# A nanobody and a C1q domain, substitution by substitution

The target is a C1q domain-containing protein from Bacillota, with the sequence: MFSAYSTPPASGSNNNPLEFDQNAESVGTGITHTAGSSDFTVTAPGLYTAAFHTNAAPASGVNFPLTVTLLLQQNGTAVPGAAAQHTFHTSADNATLSFSFPLQISSTPSVLRVMAQGGNFLYSAASFSLYKIG

The starting nanobody, numbered sequentially rather than by an antibody scheme, is: QVQLQESGGGLVQAGGSLRLSCAASAANFSSYDMGWYRQAPGKERAAAAAADSEGTLYAADSVKGRFTISRDNAKNTVYLQMNSLKPEDTAVYYCAAWRWINGLRMYWGQGTQVTVSS

In silico complex, binder last:
């Protein structure tokens, strides 16, 4: 099991992964992450559950409507079903985006990250947790 | 409603120091997270340092050990002490306040220019 989170609001943008500046809980040795980075490296094959949430807001100066998608990638490839999306209509809109999804990891090392797509936004209190369940 | 006004920016030689101040006009200033963001030309605005309402501090890796954030809730003011300045610290520095009530609410100052010459 491994968890990490972000603290001050950070800029997100199209085709850039989210970063997690704080490492929180760690049990076992099969999952590693460097604080401040985007990548979670899995070295033990198995069935995992990934859980993600964040708060998000539009960046300054964006055009509306603005659609932001946050999705789990494994080795640069989107994991089908592990995604969240919101469309902002005004600068006052805020959203919580989350997903939880089981993931079979057969080939290791495997690199997981939360990728952003769409336009410019702010994210804060982003949290990523990874549990080995089998 | 929060209004923020930065001061203390300017031109300084590499290796020098500056102290930025941010005066806040806010009811319940102590309930806000506060921070300093910076934006260099052609770059995105990014957090340099932050202090949450409970006193937890954050500093970006590029400024750790050189920049110190502090806040004075009695004066509604947040400070950024910048030591050992480098040319790559040249940016517009923005004071920011935010809190988590029904989502993220961000407030920004107008910015103050810091220029570090070699």
């Amino acid at each position: 099991m491994f968890s990490a989170y972000s603290t001050p609001p950070a800029s997100g943008s199209n085709n850039n992964p989210l970063e997690f500046d704080q490492n929180a809980e760690s049990v076992g040795t099969g999952i590693t992450h460097t604080a401040g980075s985007s990548d979670f490296t899995v070295t033990a094959p198995g069935l995992y559950t990934a859980a993600f949430h964040t708060n998000a807001a539009p960046a300054s100066g964006v055009n509306f409507p603005l659609t932001v998608t946050l999705l789990l990638q494994q080795n640069g490839t989107a994991v089908p079903g592990a995604a969240a999306q919101h469309t902002f209509h005004t600068s006052a809109d805020n959203a919580t985006l989350s997903f939880s999804f089981p993931l079979q990891i057969s080939s290791t090392p495997s690199v997981l990250r939360v990728m952003a797509q769409g336009g410019n936004f702010l994210y804060s209190a982003a949290s990523f947790s990874l549990y080995k369940i089998g | 409603q929060v209004q923020l006004q930065e001061s203390g920016g300017g031109l300084v030689q590499a290796g020098g120091s500056l102290r930025l101040s941010c005066a806040a006009s806010a009811a319940n200033f102590s309930s806000y997270d506060m921070g300093w963001y910076r934006q260099a030309p052609g770059k995105e605005r990014a957090a340099a340092a932050a202090a949450d309402s409970e006193g937890t501090l954050y500093a970006a890796d590029s400024v750790k050990g050189r920049f110190t954030i502090s806040r004075d809730n009695a004066k509604n003011t947040v400070y950024l002490q910048m030591n050992s300045l480098k040319p790559e610290d040249t940016a517009v520095y923005y004071c920011a306040a935010w809190r988590w009530i029904n989502g993220l609410r961000m407030y920004w100052g107008q910015g103050t220019q810091v220029t570090v010459s070699s």

Every structure and binding outcome here is computed, and none has been measured.

## Positions 104 and 106 in CDR3

What does L104→F do in the nanobody's CDR3? The modelled interaction stays about as strong. Leucine rests against the target's P9 and hydrogen bonds through its backbone to the target's N94. Phenylalanine keeps P9 and reaches the target's A57 and L122, but the hydrogen bond goes. These nonpolar neighbours seem to suit either side chain, and the parent sequence keeps its leucine.

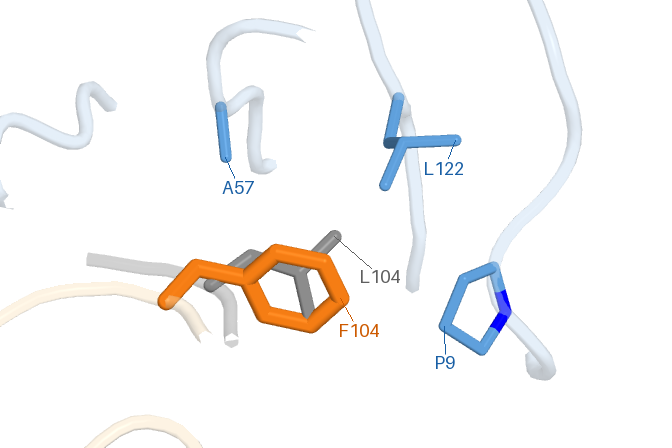
L104→F near the target's P9, A57 and L122, with the old binder laid onto the new pose, the old side chain gray, the new one orange and target residues blue. Each close-up shows one of several predicted models, with close polar atoms joined by dashes; the discussion ignores those that don't recur across predictions.

How about L104→K? This substitution weakens the modelled interaction. No reliable arrangement of the complex emerges, so lysine's contacts are unknown. A plausible cost is placing a charge, which prefers water, where leucine covers the target's P9 ring.

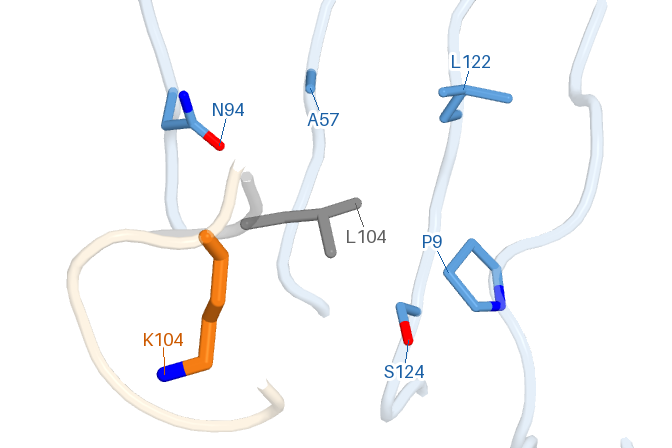
L104→K laid onto the earlier pose, near the target's P9, A57, N94, L122 and S124.

What happens two residues along, with M106→A? The modelled interaction gets weaker, and the binder's placement becomes uncertain. Methionine lies against the target's P9 and L122, and alanine's lone methyl group is probably too short to cover the same surface.

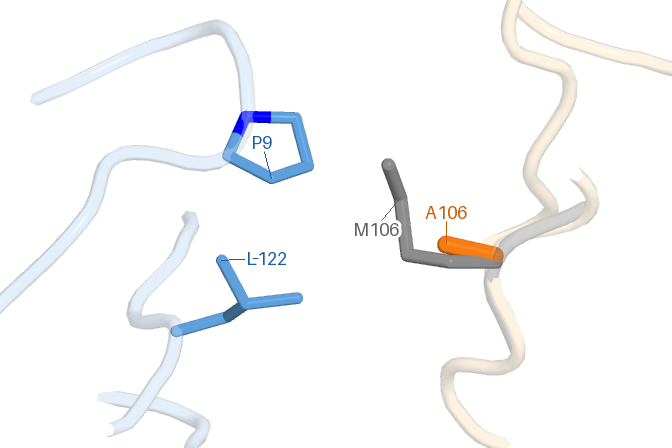
M106→A laid onto the earlier pose, beside the target's P9 and L122.

And M106→E? Here the modelled interaction is weaker than the parent's, with no dependable pose. Glutamate has roughly methionine's reach, but neither P9 nor L122 of the target has a side chain that can pair with a carboxylate. Length alone appears insufficient.

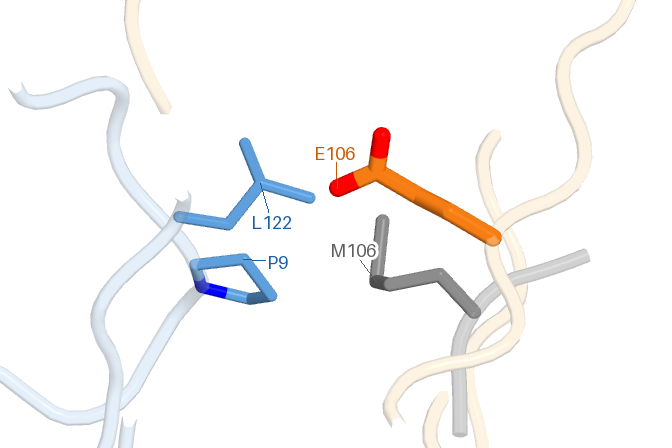
M106→E with the target's P9 and L122.

What comes of M106→W? The modelled interaction weakens, again without a trustworthy structure. Tryptophan is hydrophobic, but its rigid double ring may not fit where flexible methionine meets the target's P9 and L122. With smaller, charged and bulkier replacements all falling short, M106 stays.

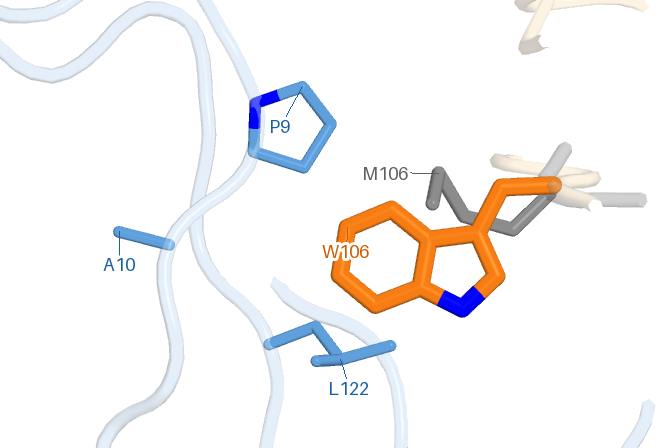
M106→W with the target's P9, A10 and L122.

Back at 104, how does L104→R fare? It gives a weaker modelled interaction and leaves the docking unresolved. Arginine, like lysine, brings a positive charge to leucine's place beside the target's P9. Since phenylalanine is tolerated, charge looks a likelier problem than size alone.

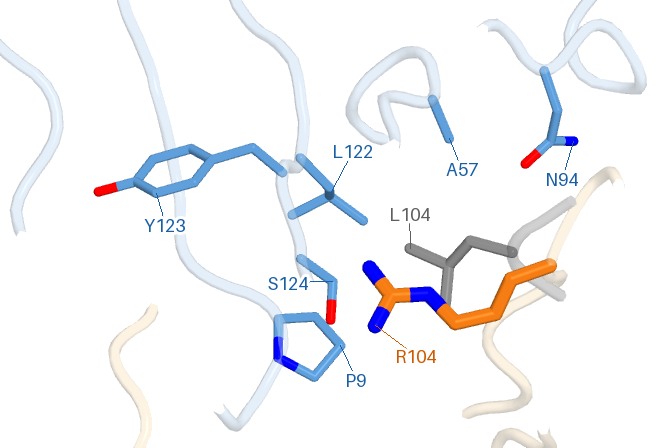
L104→R laid onto the earlier pose, near the target's P9, A57, N94, L122, Y123 and S124.

## The aromatic side chains of CDR2 and CDR3

What is the effect of Y58→K in CDR2? The modelled interaction gets weaker. Tyrosine sits against the target's P8 and D21. Lysine could in principle form a salt bridge with that aspartate, but the prediction settles on no convincing complex. Aromatic rings pair well with proline, and losing that pairing may outweigh any attraction between charges.

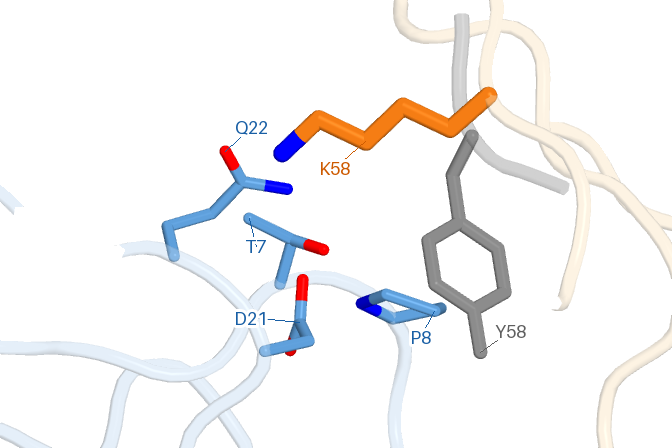
Y58→K laid onto the earlier pose, near the target's T7, P8, D21 and Q22.

How does the design respond to W98→L in CDR3? Its modelled interaction weakens, and its position on the target is left in doubt. Tryptophan spans the target's neighbouring prolines, P8 and P9. Leucine is also hydrophobic, but presumably lacks the broad, flat face that suits those rings.

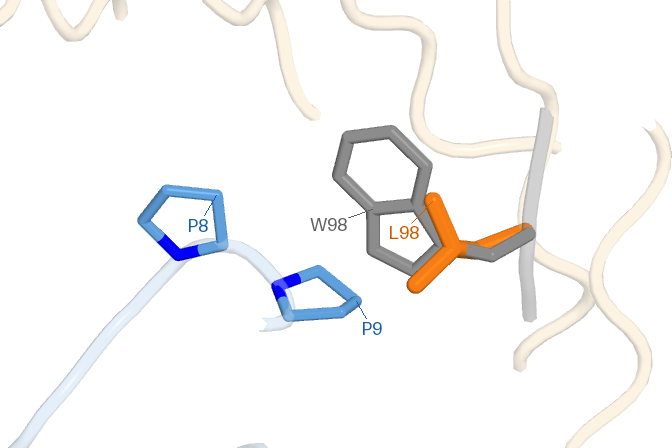
W98→L laid onto the earlier pose, beside the target's P8 and P9.

What about W98→Y? The modelled interaction is essentially unchanged. Tyrosine holds on to the target's P9 but gives up P8. Set beside the leucine result, this suggests that an aromatic face matters more than touching both prolines. The parent sequence retains W98.

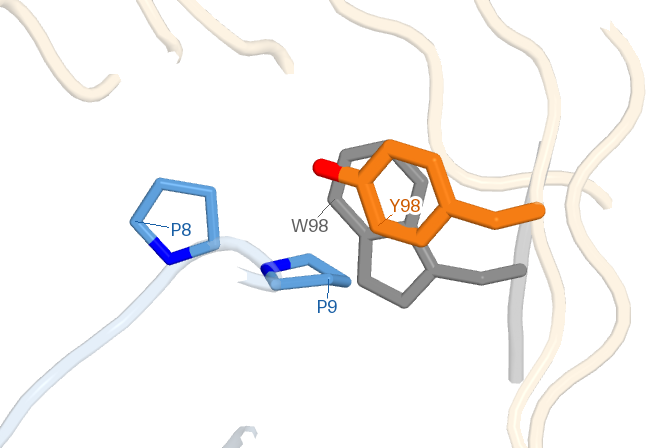
W98→Y with the target's P8 and P9.

Further along CDR3, what does W100→L bring? The modelled interaction gets much stronger. Tryptophan contacts N55 and S124, both on target strands. Leucine keeps only N55, while the binder's L104 picks up S124. One reading is that the smaller side chain lets the loop settle more snugly against the strands. This variant becomes the parent sequence.

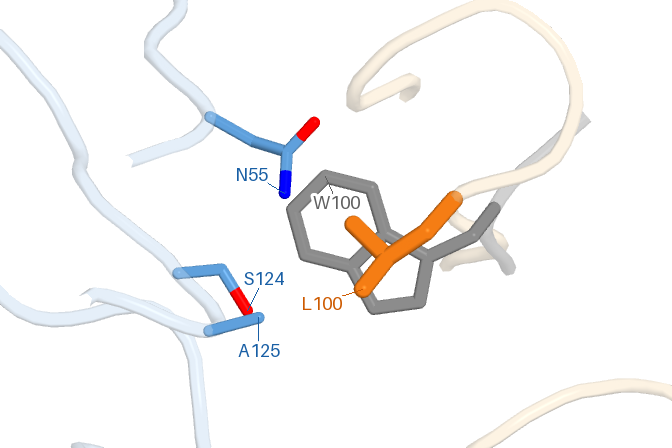
W100→L with the target's N55, S124 and A125.

With L100 in place, what does Y58→N do? The result is a weaker modelled interaction. Where tyrosine lies against the target's P8 and D21, asparagine only grazes T7 and P8, and the binder shifts. Its A59 backbone and K64 gain hydrogen bonds to the target's Q22, and its D61 meets the target's A35.

Meanwhile, the binder's Y37 stops leaning on the target's P9, its R45 loses a backbone hydrogen bond to the target's S11, and its L104 leaves the target's A57. The new contacts apparently do not compensate. As with lysine, the ring at 58 seems hard to replace, so Y58 remains.

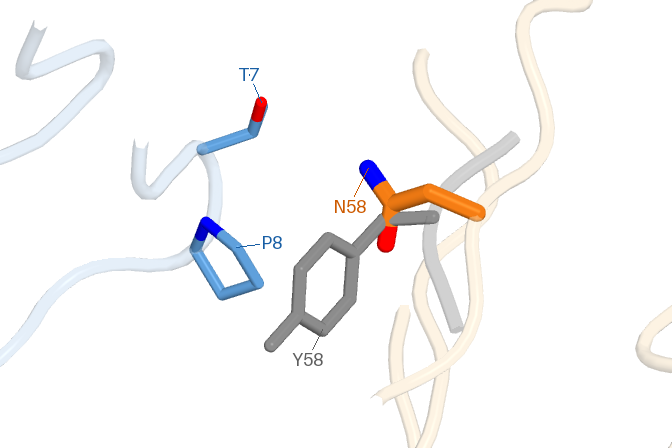
Y58→N near the target's T7 and P8, with the old binder laid onto the new pose.

## CDR1 and the CDR2 edge

What follows from D33→G in CDR1? The modelled interaction strengthens, although neither residue makes a lasting contact with the target. The differences lie elsewhere. The binder's T56 now meets the target's T7 and Q22, and the backbone of its L57 hydrogen bonds to Q22. The binder's Y37 gives up its packing against the target's P9, and R45 its backbone hydrogen bond to the target's S11.

Removing a charged side chain and adding backbone freedom may let CDR2 sit closer, though that is an inference. G33 joins L100 in the parent sequence.

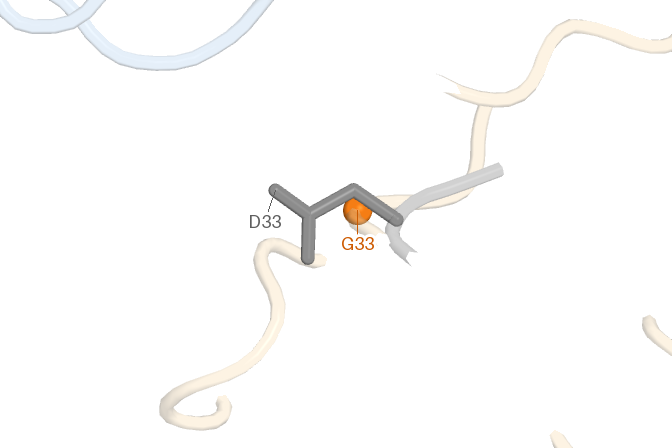
D33→G, with no target residue close enough to be drawn.

How does D52→S in CDR2 turn out? The modelled interaction gets stronger. Aspartate and serine each only brush the target's T7, so the contacts do not explain the gain. A small neutral residue may simply be easier to hold at the rim than a charged one. S52 is carried forward.

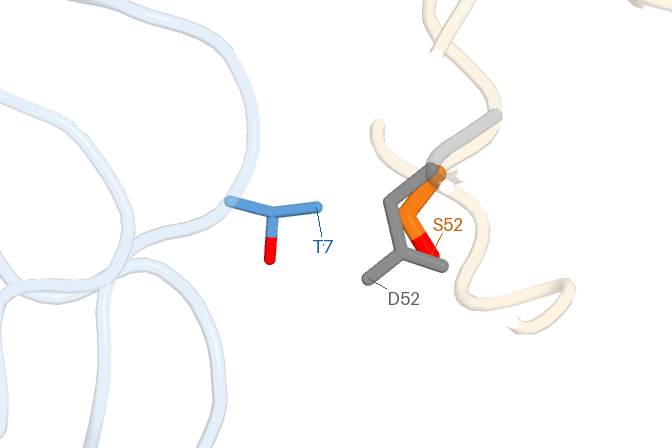
D52→S beside the target's T7.

What does L57→I change? The modelled interaction holds about level. Both residues hydrogen bond to the target's Q22 through the backbone, which probably explains why rearranging the side chain's branches matters little. The parent sequence keeps L57.

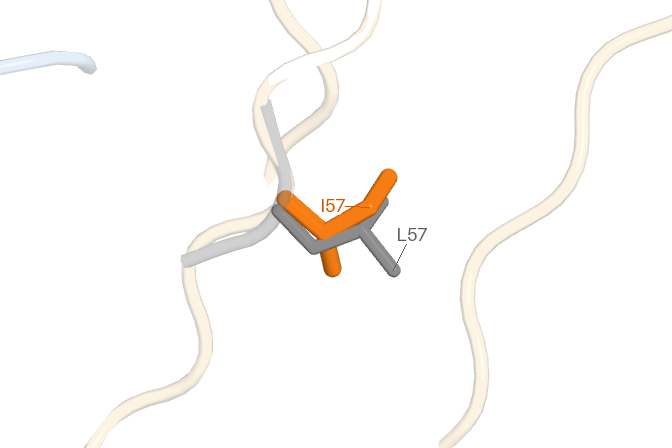
L57→I, with no target residue close enough to be drawn.

And next door, T56→V? The modelled interaction becomes much weaker. Threonine nestles against the target's T7 and Q22, whereas valine keeps no consistent contact. A new backbone hydrogen bond from the binder's N102 to the target's N94 does not make up the loss. Valine has nearly the same shape, with a methyl replacing the hydroxyl, so polarity probably matters beside these polar partners, even though no hydrogen bond from T56 to the target is seen. T56 stays.

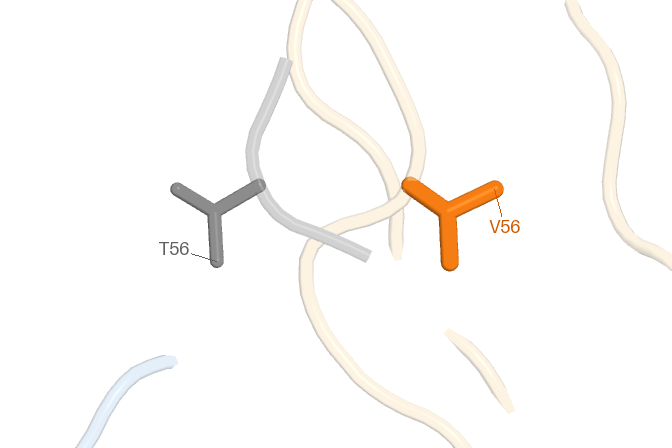
T56→V, with the old binder laid onto the new pose and no target residue close enough to be drawn.

## CDR3 against the target's strands

In this parent sequence, what does the reverse step L100→W do? It makes the modelled interaction much weaker. Tryptophan touches the target's N55, S124 and A125, where leucine touches only N55, but the binder's L104 loses the target's N55 and A56. The large ring seems to make its own contacts at its neighbour's expense, in line with the earlier step at this position.

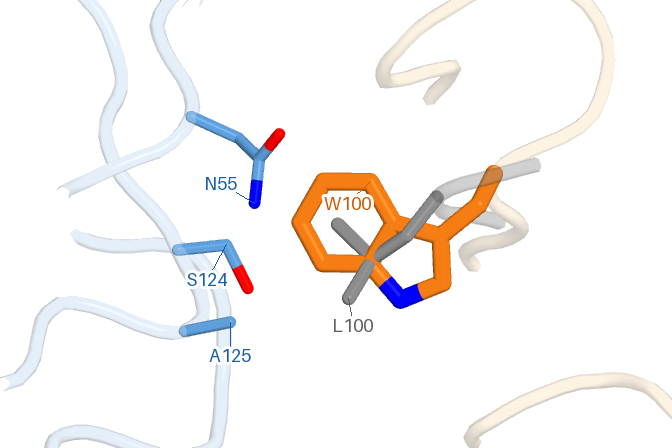
L100→W with the target's N55, S124 and A125.

How does L100→D compare with the parent? The modelled interaction gets weaker. In place of leucine's simple contact with the target's N55, aspartate bonds to it through the backbone, and also touches and hydrogen bonds to the target's S124. The binder's L104 gains contact with the target's P9. Aspartate is compact, but stripping water from its charge may cost more than those bonds repay. L100 is kept.

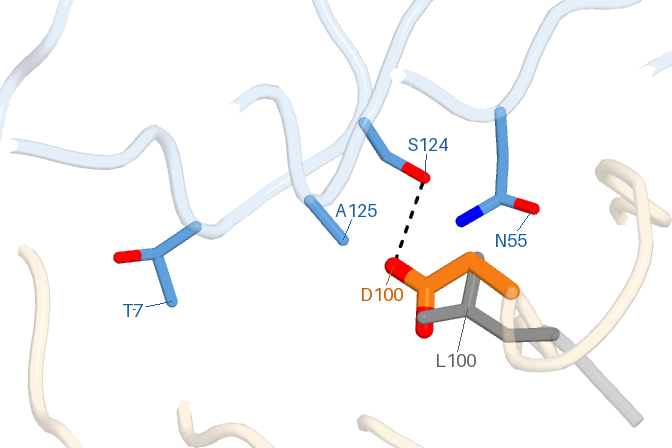
L100→D with the target's T7, N55, S124 and A125.

## The interface as a whole

The best design carries D33→G + D52→S + W100→L. Its modelled interaction is much stronger than the starting nanobody's, and its interface is predicted with confidence.

Its sequence is: QVQLQESGGGLVQAGGSLRLSCAASAANFSSYGMGWYRQAPGKERAAAAAASSEGTLYAADSVKGRFTISRDNAKNTVYLQMNSLKPEDTAVYYCAAWRLINGLRMYWGQGTQVTVSS

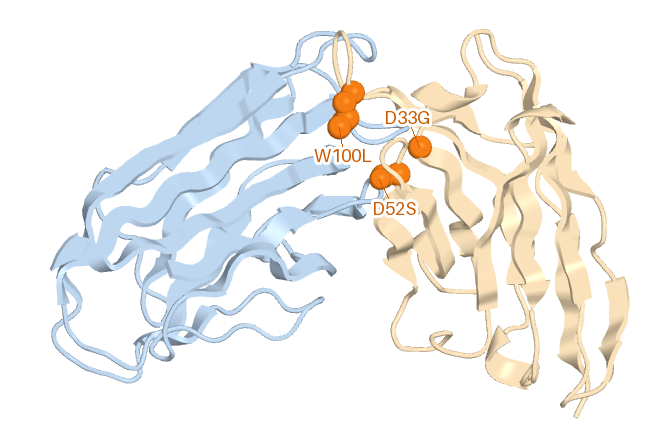
The whole final complex, with the target pale blue, the binder pale orange and the side chains that differ from the start shown as orange spheres.

At the target's P8 and P9, the predictions favor aromatic and nonpolar cover. The binder's Y58 lies against P8 and the target's D21, W98 spans both prolines, and M106 meets P9. Tyrosine is an acceptable alternative at 98. The binder's A47 and A50 also touch P8, and its Y37 hydrogen bonds to the backbone of P9, though these three positions are never varied.

On the target's strands, the predictions favor a compact, uncharged residue at binder position 100, with leucine the best of those tried. That appears to leave room for L104 to spread across the target's N55, A56, A57, L122, Y123 and S124. Phenylalanine is tolerated at 104, at least in the starting design.

Near the target's T7 and Q22, they favor threonine at binder position 56 and a backbone hydrogen bond from 57, where leucine or isoleucine serves. Glycine at 33 and serine at 52 each do better than aspartate, despite little or no direct contact.

The predictions argue against tryptophan or aspartate at 100, positive charge at 104, valine at 56, and the non-aromatic replacements tried at 58 and 98. At 106, they favor flexible, nonpolar methionine over a tiny, acidic or bulky side chain.